Q: The target is the Activator of Hsp90 ATPase homologue 1/2-like C-terminal domain-containing protein from Acidimicrobiales.

Target sequence: MSTFPSTPTGRVVTTGAGARLVIERTFKASIEDVWASLTEPDRLARWYGTLVGAARPGETVMVTMTAEEDAVAEPARILACDPPHRFVVEVGVQDPPWHLSVDLVETEGVTTMTFVQTLTDDVDVSDVGPGWEFYADRLTAALSGGVMPDWDADGYLDELSPHYARQRP

Starting minibinder sequence: SAEEYREILKKIYKEEGFTAKDIRILLRALLEIMKEYPGDSDEEIMERLQKKLEENGVPFDKENFDIEELRALAKMLSQ

Predicted starting complex, target first:
């Protein structure tokens, strides 16, 4: 069993096109099992929240991050979906919405997930990074049947914010 | 539809100058009002919403909002 928070894997990658938050995680699980956890409403409910709607390219679904205290349903527009390898979404009530992508690759029973968020100037990666590390740890717990992390008790913000603050673009 | 929901939020964000925080306050207030007062008229809903947003520092002008759009948002929120 791992302790929380996991050692952060996220990094900020800056190019001429802008900055991106990149988080890489591995799971001792098949690509199909990880994909199901990322895309099926009953699986998402274990770690992420609710999803309502048909998740097809060009469609917009409603997602609610139920671990968040004051969560409201937010739109997520599906830009790409190539099961079981990749999806791209634009999510949130803000404009422009957050642009997120996930890529999965399996090798010898271990699935590597690469999560990417395009960063805009209004996003503080020292807040967002710890948040995504928290949800990645929740995903790990859901896949393994382990104990879920607690945002406050496990100190996600205080423990992980310095890692991301050093990488602000 | 979820796309209609997205388009209404986009309109509010751009035309009313609401921040993302303001929009979340609006959506939460709307959901709570519709749940607590399911028999309210359109006018009563708008009055409650205006009071609640003013209490939270959000500049809400009920003349700039379409109650049918707000009801559509509430319907999607309760799913």
């Amino acid at each position: 069993m791992s302790t929380f928070p996991s050692t952060p894997t996220g990094r900020v990658v800056t190019t001429g096109a802008g900055a991106r938050l990149v988080i890489e995680r591995t799971f001792k699980a098949s690509i199909e099992d990880v994909w199901a956890s990322l895309t099926e409403p009953d699986r998402l409910a274990r770690w992420y929240g609710t999803l309502v709607g048909a998740a097809r390219p060009g469609e917009t679904v409603m997602v609610t991050m139920t671990a968040e205290e004051d969560a409201v349903a937010e739109p997520a527009r599906i830009l790409a979906c190539d099961p079981p390898h990749r999806f791209v979404v634009e999510v949130g009530v803000q404009d422009p919405p957050w642009h997120l992508s996930v890529d999965l690759v399996e090798t010898e029973g271990v699935t590597t997930m690469t999560f990417v968020q395009t960063l805009t100037d209004d996003v503080d990666v020292s807040d967002v990074g710890p948040g995504w590390e928290f949800y990645a740890d929740r995903l790990t717990a859901a896949l393994s049947g382990g104990v879920m992390p607690d945002w406050d008790a496990d100190g996600y913000l205080d423990e992980l914010s310095p890692h991301y603050a050093r990488q602000r673009p | 539809s979820a796309e209609e929901y997205r388009e209404i939020l986009k309109k509010i964000y751009k035309e009313e100058g609401f921040t993302a925080k303001d929009i979340r306050i609006l959506l939460r207030a709307l959901l709570e009002i519709m749940k607590e007062y399911p028999g309210d008229s359109d006018e009563e809903i708008m009055e409650r919403l205006q009071k609640k947003l003013e209490e939270n520092g959000v500049p809400f002008d009920k003349e700039n909002f379409d109650i049918e759009e707000l009801r559509a948002l509430a319907k999607m929120l309760s799913q």

A: Every structure and change in binding described here is a computed prediction, not a measurement.

Q: The first step is p.Ala2Pro. The binder's Ala2, in the loop before helix 1, packs against the target's Thr60, Val61 and Met62. True or false: the variant and the starting design are predicted to bind about equally?

A: True, about equally, so the start remains the working design. Pro2 touches only Thr60, while the binder's Lys10 gains contact with the target's Asp95 and its Arg28 hydrogen-bonds to the backbone of the target's Glu69. These small losses and gains may cancel.

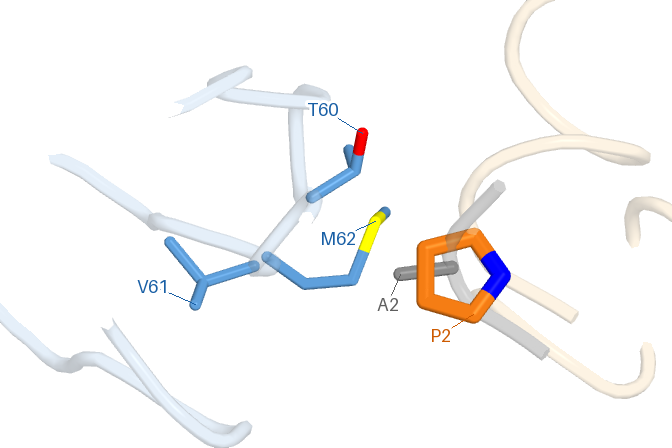
The p.Ala2Pro site beside the target's Thr60, Val61 and Met62, with the old side chain gray, the new one orange and target residues blue. Only one of the repeated predictions is pictured each time, with dashes for its possible hydrogen bonds; the text goes by what most predictions agree on, which may be fewer bonds.

Q: The binder's Arg6, in helix 1, packs on the target's Pro75, forms a salt bridge with its Glu90 and lies near the like charge of its Arg77. Is p.Arg6Lys likely to strengthen binding?

A: No, it probably weakens it greatly, and Arg6 stays. The variant cannot be placed on the target with confidence. Lysine keeps the positive charge, so charge alone is evidently not enough. Arginine's broad, flat end may suit this surface better.

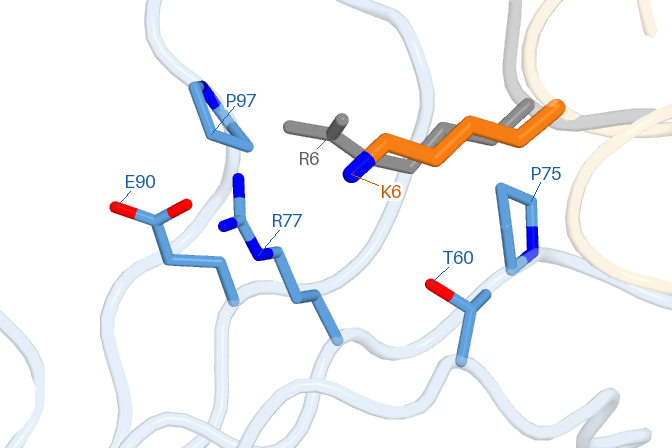
The p.Arg6Lys site with the target's Thr60, Pro75, Arg77, Glu90 and Pro97.

Q: The binder's Leu77, in helix 4, only grazes the target's Val72 and Ala73. Does p.Leu77Asn make the modelled binder less effective?

A: No, it is predicted to be more effective, and it becomes the working design. Asn77 hydrogen-bonds to the backbone of Ala73. The binder's Tyr5 now packs on Ala73, and its Lys10 and Tyr13 on the target's Val93. Its Ile23 and Arg24 lose their packing on Val93, and its Lys14 loses a salt bridge to the target's Asp95. A smaller, polar residue may suit this exposed backbone and let helix 1 settle differently.

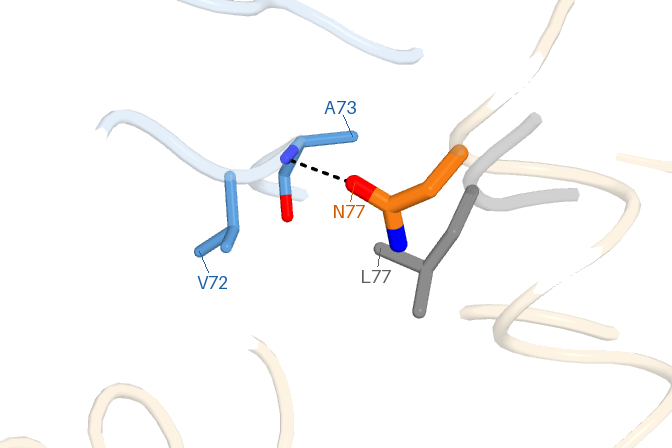
The p.Leu77Asn site beside the target's Val72 and Ala73.

Q: Next is p.Ala2Asp/p.Leu27Lys. The binder's Ala2 rests on the target's Thr60, Val61 and Met62, and its Leu27, in helix 2, on the target's Val72. Is it true that this variant and the working design bind about equally in the model?

A: False. Predicted binding is far worse, with no reliable bound arrangement, and neither mutation is kept. Both put a charge against a largely nonpolar patch, where shedding water is costly. Either or both could be responsible.

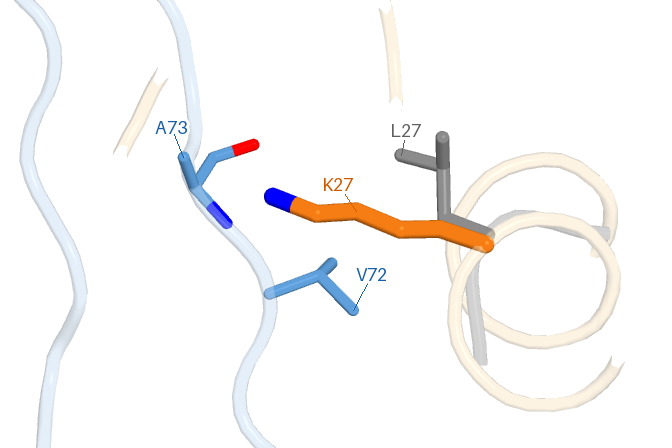
The p.Leu27Lys site near the target's Val72 and Ala73, with the variant laid onto the earlier design's pose.

Q: The binder's Met76, in helix 4, packs against the target's Met62. Should we expect p.Met76Asp to tighten binding?

A: No, it is expected to weaken it sharply and is dropped. Asp76 hardly reaches Met62. The binder's Lys10 and Tyr13 lose their packing on the target's Val93, while its Ile23 and Arg24 regain theirs and its Asn77 packs on the target's Ala73. A short, charged side chain probably cannot replace the flexible, greasy contact between two methionines.

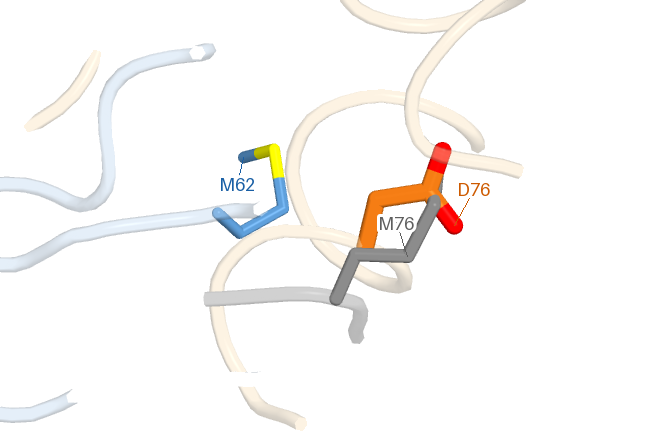
The p.Met76Asp site beside the target's Met62.

Q: The binder's Tyr13, in helix 1, lies on the target's loop of Val93, Gln94 and Asp95, and hydrogen-bonds to the Asp95 backbone. Does p.Tyr13Asp reduce predicted binding?

A: Yes, by a large margin, so Tyr13 stays. Asp13 only brushes Val93 and Gln94, and the hydrogen bond is gone. The likely cost is the loss of the ring's broad surface and reach, perhaps compounded by a negative charge near Asp95.

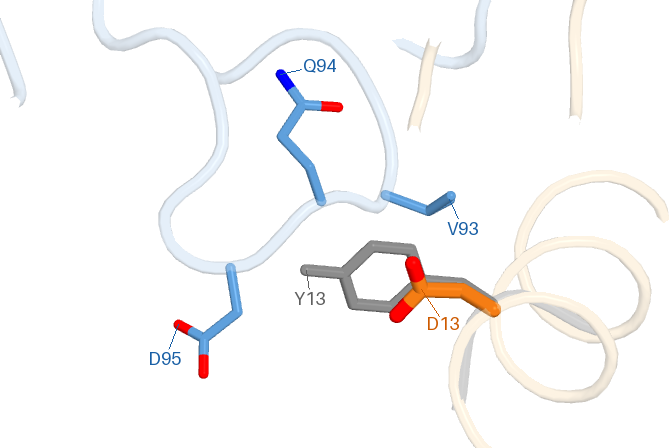
The p.Tyr13Asp site with the target's Val93, Gln94 and Asp95.

Q: The binder's Arg28, in helix 2, packs against the target's Asp70. The claim is that p.Arg28Pro leaves predicted binding about the same. True or false?

A: False. The variant is predicted to bind far worse, has no dependable placement and is set aside. Proline removes a long, positive side chain beside an acidic residue, and it also lacks the backbone NH that a helix needs. The cause could be the lost contact, a distorted helix or both.

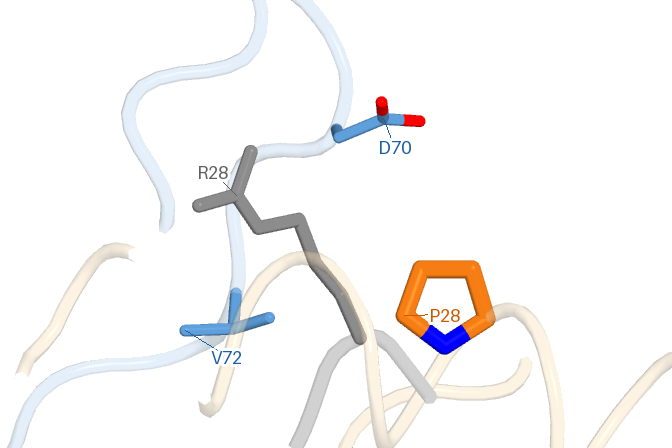
The p.Arg28Pro site near the target's Asp70 and Val72.

Q: Now the binder's Leu27, which packs on the target's Val72, changes alone. Is p.Leu27Arg likely to improve binding?

A: No, it probably weakens it severely, and Leu27 stays. The model finds no convincing complex. Val72 offers a nonpolar surface and nothing to pair with a charge, which suggests that this spot needs a hydrophobic partner. That also fits the earlier variant carrying Lys27, though it doesn't clear Asp2.

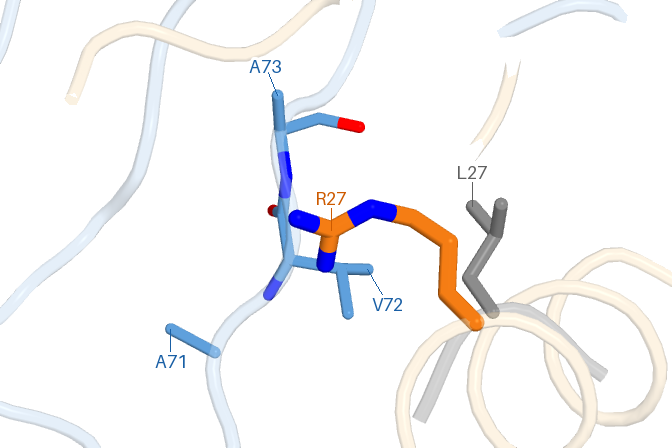
The p.Leu27Arg site near the target's Ala71, Val72 and Ala73, with the variant laid onto the earlier design's pose.

Q: Consider p.Ala2Leu/p.Tyr5Asn. The binder's Ala2 contacts the target's Thr60, Val61 and Met62. Its Tyr5, in helix 1, packs on the target's Met62, Ala73 and Pro75 and hydrogen-bonds to the Ala73 backbone. Does the pair leave the binder less effective in the model?

A: Yes, much less, and both mutations are discarded. No trustworthy binding position emerges. Asparagine is probably too short to span the surface the tyrosine covers, and leucine may crowd the space that alanine fits. This step cannot separate the two effects.

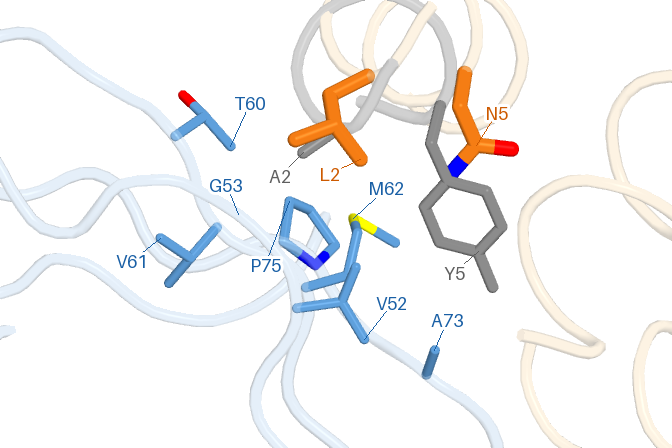
The p.Ala2Leu/p.Tyr5Asn sites with the target's Val52, Gly53, Thr60, Val61, Met62, Ala73 and Pro75.

Q: The binder's Asn77 hydrogen-bonds to the backbone of the target's Ala73. True or false: the p.Asn77Gly variant is expected to bind about as well as the working design?

A: True, about as well, and the working design keeps Asn77. Gly77 makes only faint contact with the target's Met62 and Ala73. On the target's Val93, the binder's Ile23 gains packing while its Lys10 and Tyr13 lose it. The asparagine's hydrogen bond thus seems dispensable, and the earlier gain may owe more to removing leucine's bulk.

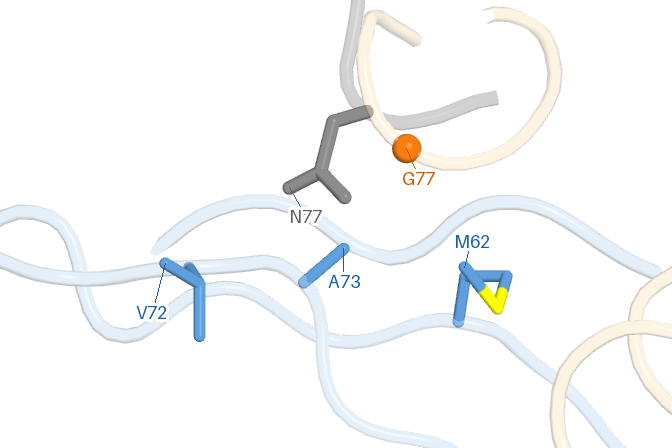
The p.Asn77Gly site with the target's Met62, Val72 and Ala73.

Q: In the working design, the binder's Arg6 packs on the target's Thr60, Pro75 and Arg77, close to that arginine's like charge. The binder's Ile23, in helix 2, scarcely touches the target's Val93. Is p.Arg6Met/p.Ile23Met likely to strengthen binding?

A: No, it probably weakens it, and the pair is not kept. Met6 packs only on Pro75, Met23 reaches the target's Val72, and the binder shifts. Its Arg24 gains contact with the target's Asp70, but its Ala2 leaves the target's Val61 and Met62, and its Tyr5 leaves Pro75. Any relief of charge repulsion seems outweighed by the lost packing, though either mutation could drive the shift.

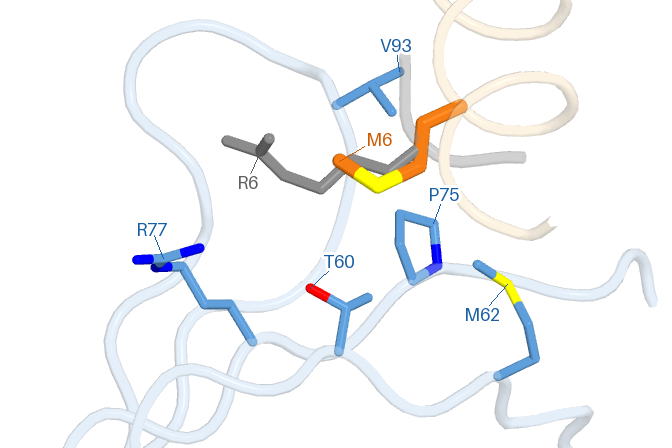
The p.Arg6Met site with the target's Thr60, Met62, Pro75, Arg77 and Val93.

Q: Next comes p.Tyr5Lys/p.Lys10Val, both in helix 1. The binder's Tyr5 covers the target's Met62, Ala73 and Pro75 and bonds to the Ala73 backbone, while its Lys10 packs on the target's Val93. Is the variant computed to be a poorer binder?

A: Yes, far poorer, so the working design is unchanged. Its position on the target is left uncertain. Lys5 trades a ring for a charge on a nonpolar patch, while valine has less reach than lysine and is less at home in a helix. Both are plausible causes.

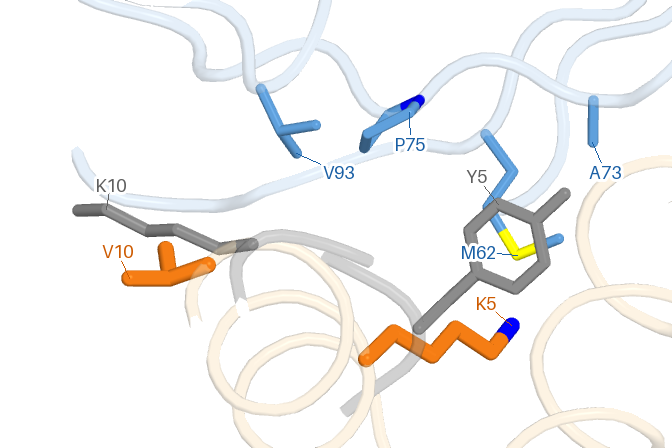
The p.Tyr5Lys/p.Lys10Val sites near the target's Met62, Ala73, Pro75 and Val93, with the variant laid onto the earlier design's pose.

Q: The mutation p.Ala2Pro returns, now in a binder carrying Asn77. Ala2 still packs on the target's Thr60, Val61 and Met62. True or false: predicted binding stays about level?

A: False. This time the variant is predicted to bind better, and Pro2 joins the working design. It keeps contact with Thr60, Val61 and Met62, whereas in the starting design it reached only Thr60. Its rigid, nonpolar ring may fit these strand residues and steady the start of helix 1. Since the two backgrounds differ only at binder position 77, the benefit appears to depend on context.

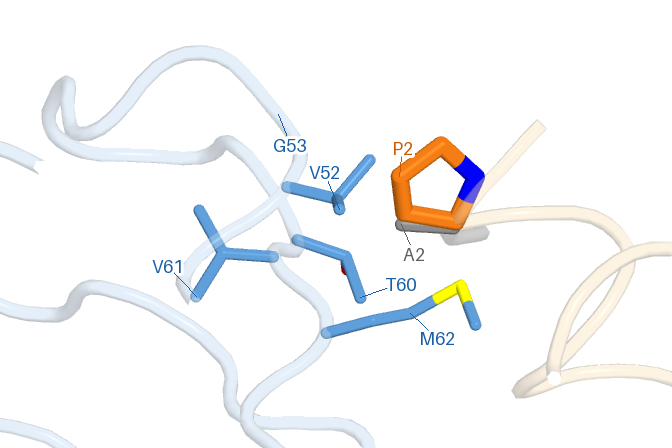
The p.Ala2Pro site with the target's Val52, Gly53, Thr60, Val61 and Met62.

Q: In helix 1, the binder's Glu3 lies near the like charge of the target's Glu59. Its Arg6 packs on the target's Thr60, Pro75 and Arg77, also facing a like charge. Is p.Glu3Gln/p.Arg6Tyr likely to strengthen binding?

A: Yes, likely, and both mutations enter the working design. Gln3 hydrogen-bonds to Thr60, and Tyr6 packs on the target's Pro75, Arg77 and Val93. Both remove a possible repulsion, and an aromatic ring is a good partner for proline and arginine. Lysine and methionine lack such a flat surface, which may help explain the earlier results at position 6. Neither mutation is tested alone, so the credit belongs to the pair.

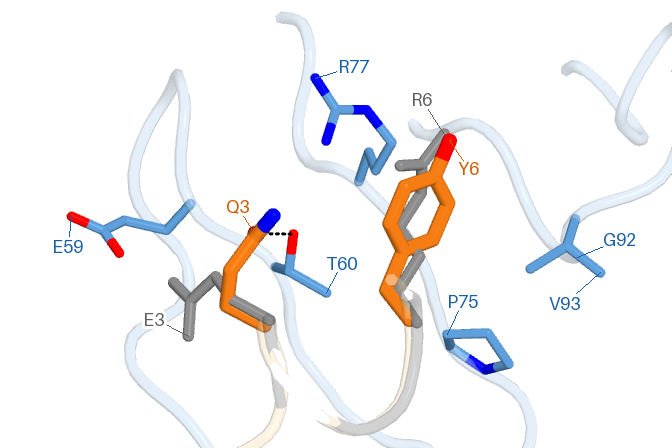
The p.Glu3Gln/p.Arg6Tyr sites with the target's Glu59, Thr60, Pro75, Arg77, Gly92 and Val93.

Q: The binder's Tyr5 still packs on the target's Met62, Ala73 and Pro75 and hydrogen-bonds to the Ala73 backbone. Does p.Tyr5His make the modelled binder less effective?

A: Yes, far less effective, and Tyr5 stays. His5 keeps only the Met62 contact, and the binder's Pro2 loses a contact with the target's Val52. The binder's Arg24 gains a salt bridge to the target's Glu74 and its Asn77 packs on Ala73, but these don't compensate. The smaller, more polar ring apparently cannot span the patch or reach the backbone, consistent with the variants carrying Asn5 and Lys5.

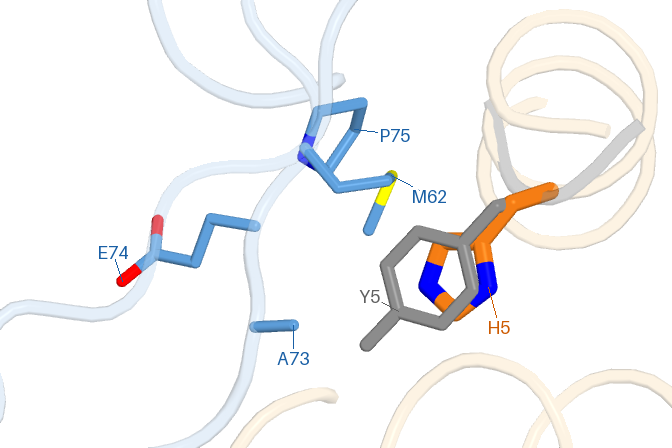
The p.Tyr5His site with the target's Met62, Ala73, Glu74 and Pro75.

Q: Which design is best overall?

A: The one carrying p.Ala2Pro/p.Glu3Gln/p.Arg6Tyr/p.Leu77Asn. It is predicted to bind far better than the start, with a confidently modelled interface.

Final sequence: SPQEYYEILKKIYKEEGFTAKDIRILLRALLEIMKEYPGDSDEEIMERLQKKLEENGVPFDKENFDIEELRALAKMNSQ

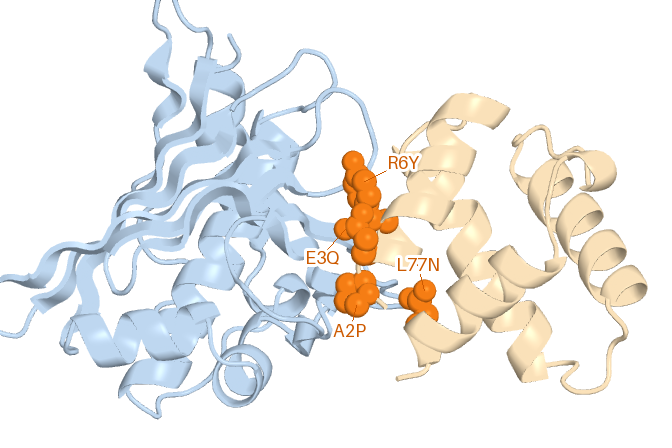
The whole final complex, with the target pale blue, the binder pale orange and the side chains that differ from the start shown as orange spheres.

Q: What does this target want from a binder?

A: The predictions favor broad, mostly nonpolar packing, led by helix 1. The binder's Tyr5 covers the target's Met62, Ala73 and Pro75, and its Tyr13 covers the target's loop from Val93 to Asp95, each adding a hydrogen bond to the backbone. The binder's Leu9 and Lys10 also meet Val93, though neither is tested alone. From the other helices, the predictions favor hydrophobic Leu27 against the target's Val72, Met76 against its Met62, and Arg28 beside its Asp70.

They also favor proline at binder position 2, at least alongside Asn77, and neutral Gln3 together with aromatic Tyr6 where the target presents Glu59 and Arg77. Binder position 77 seems to prefer something smaller than leucine, with asparagine and glycine about level.

The changes to avoid, by these predictions, are charges at positions 27 and 76, smaller or charged replacements for Tyr5 and Tyr13, lysine at position 6, and proline at position 28 in helix 2.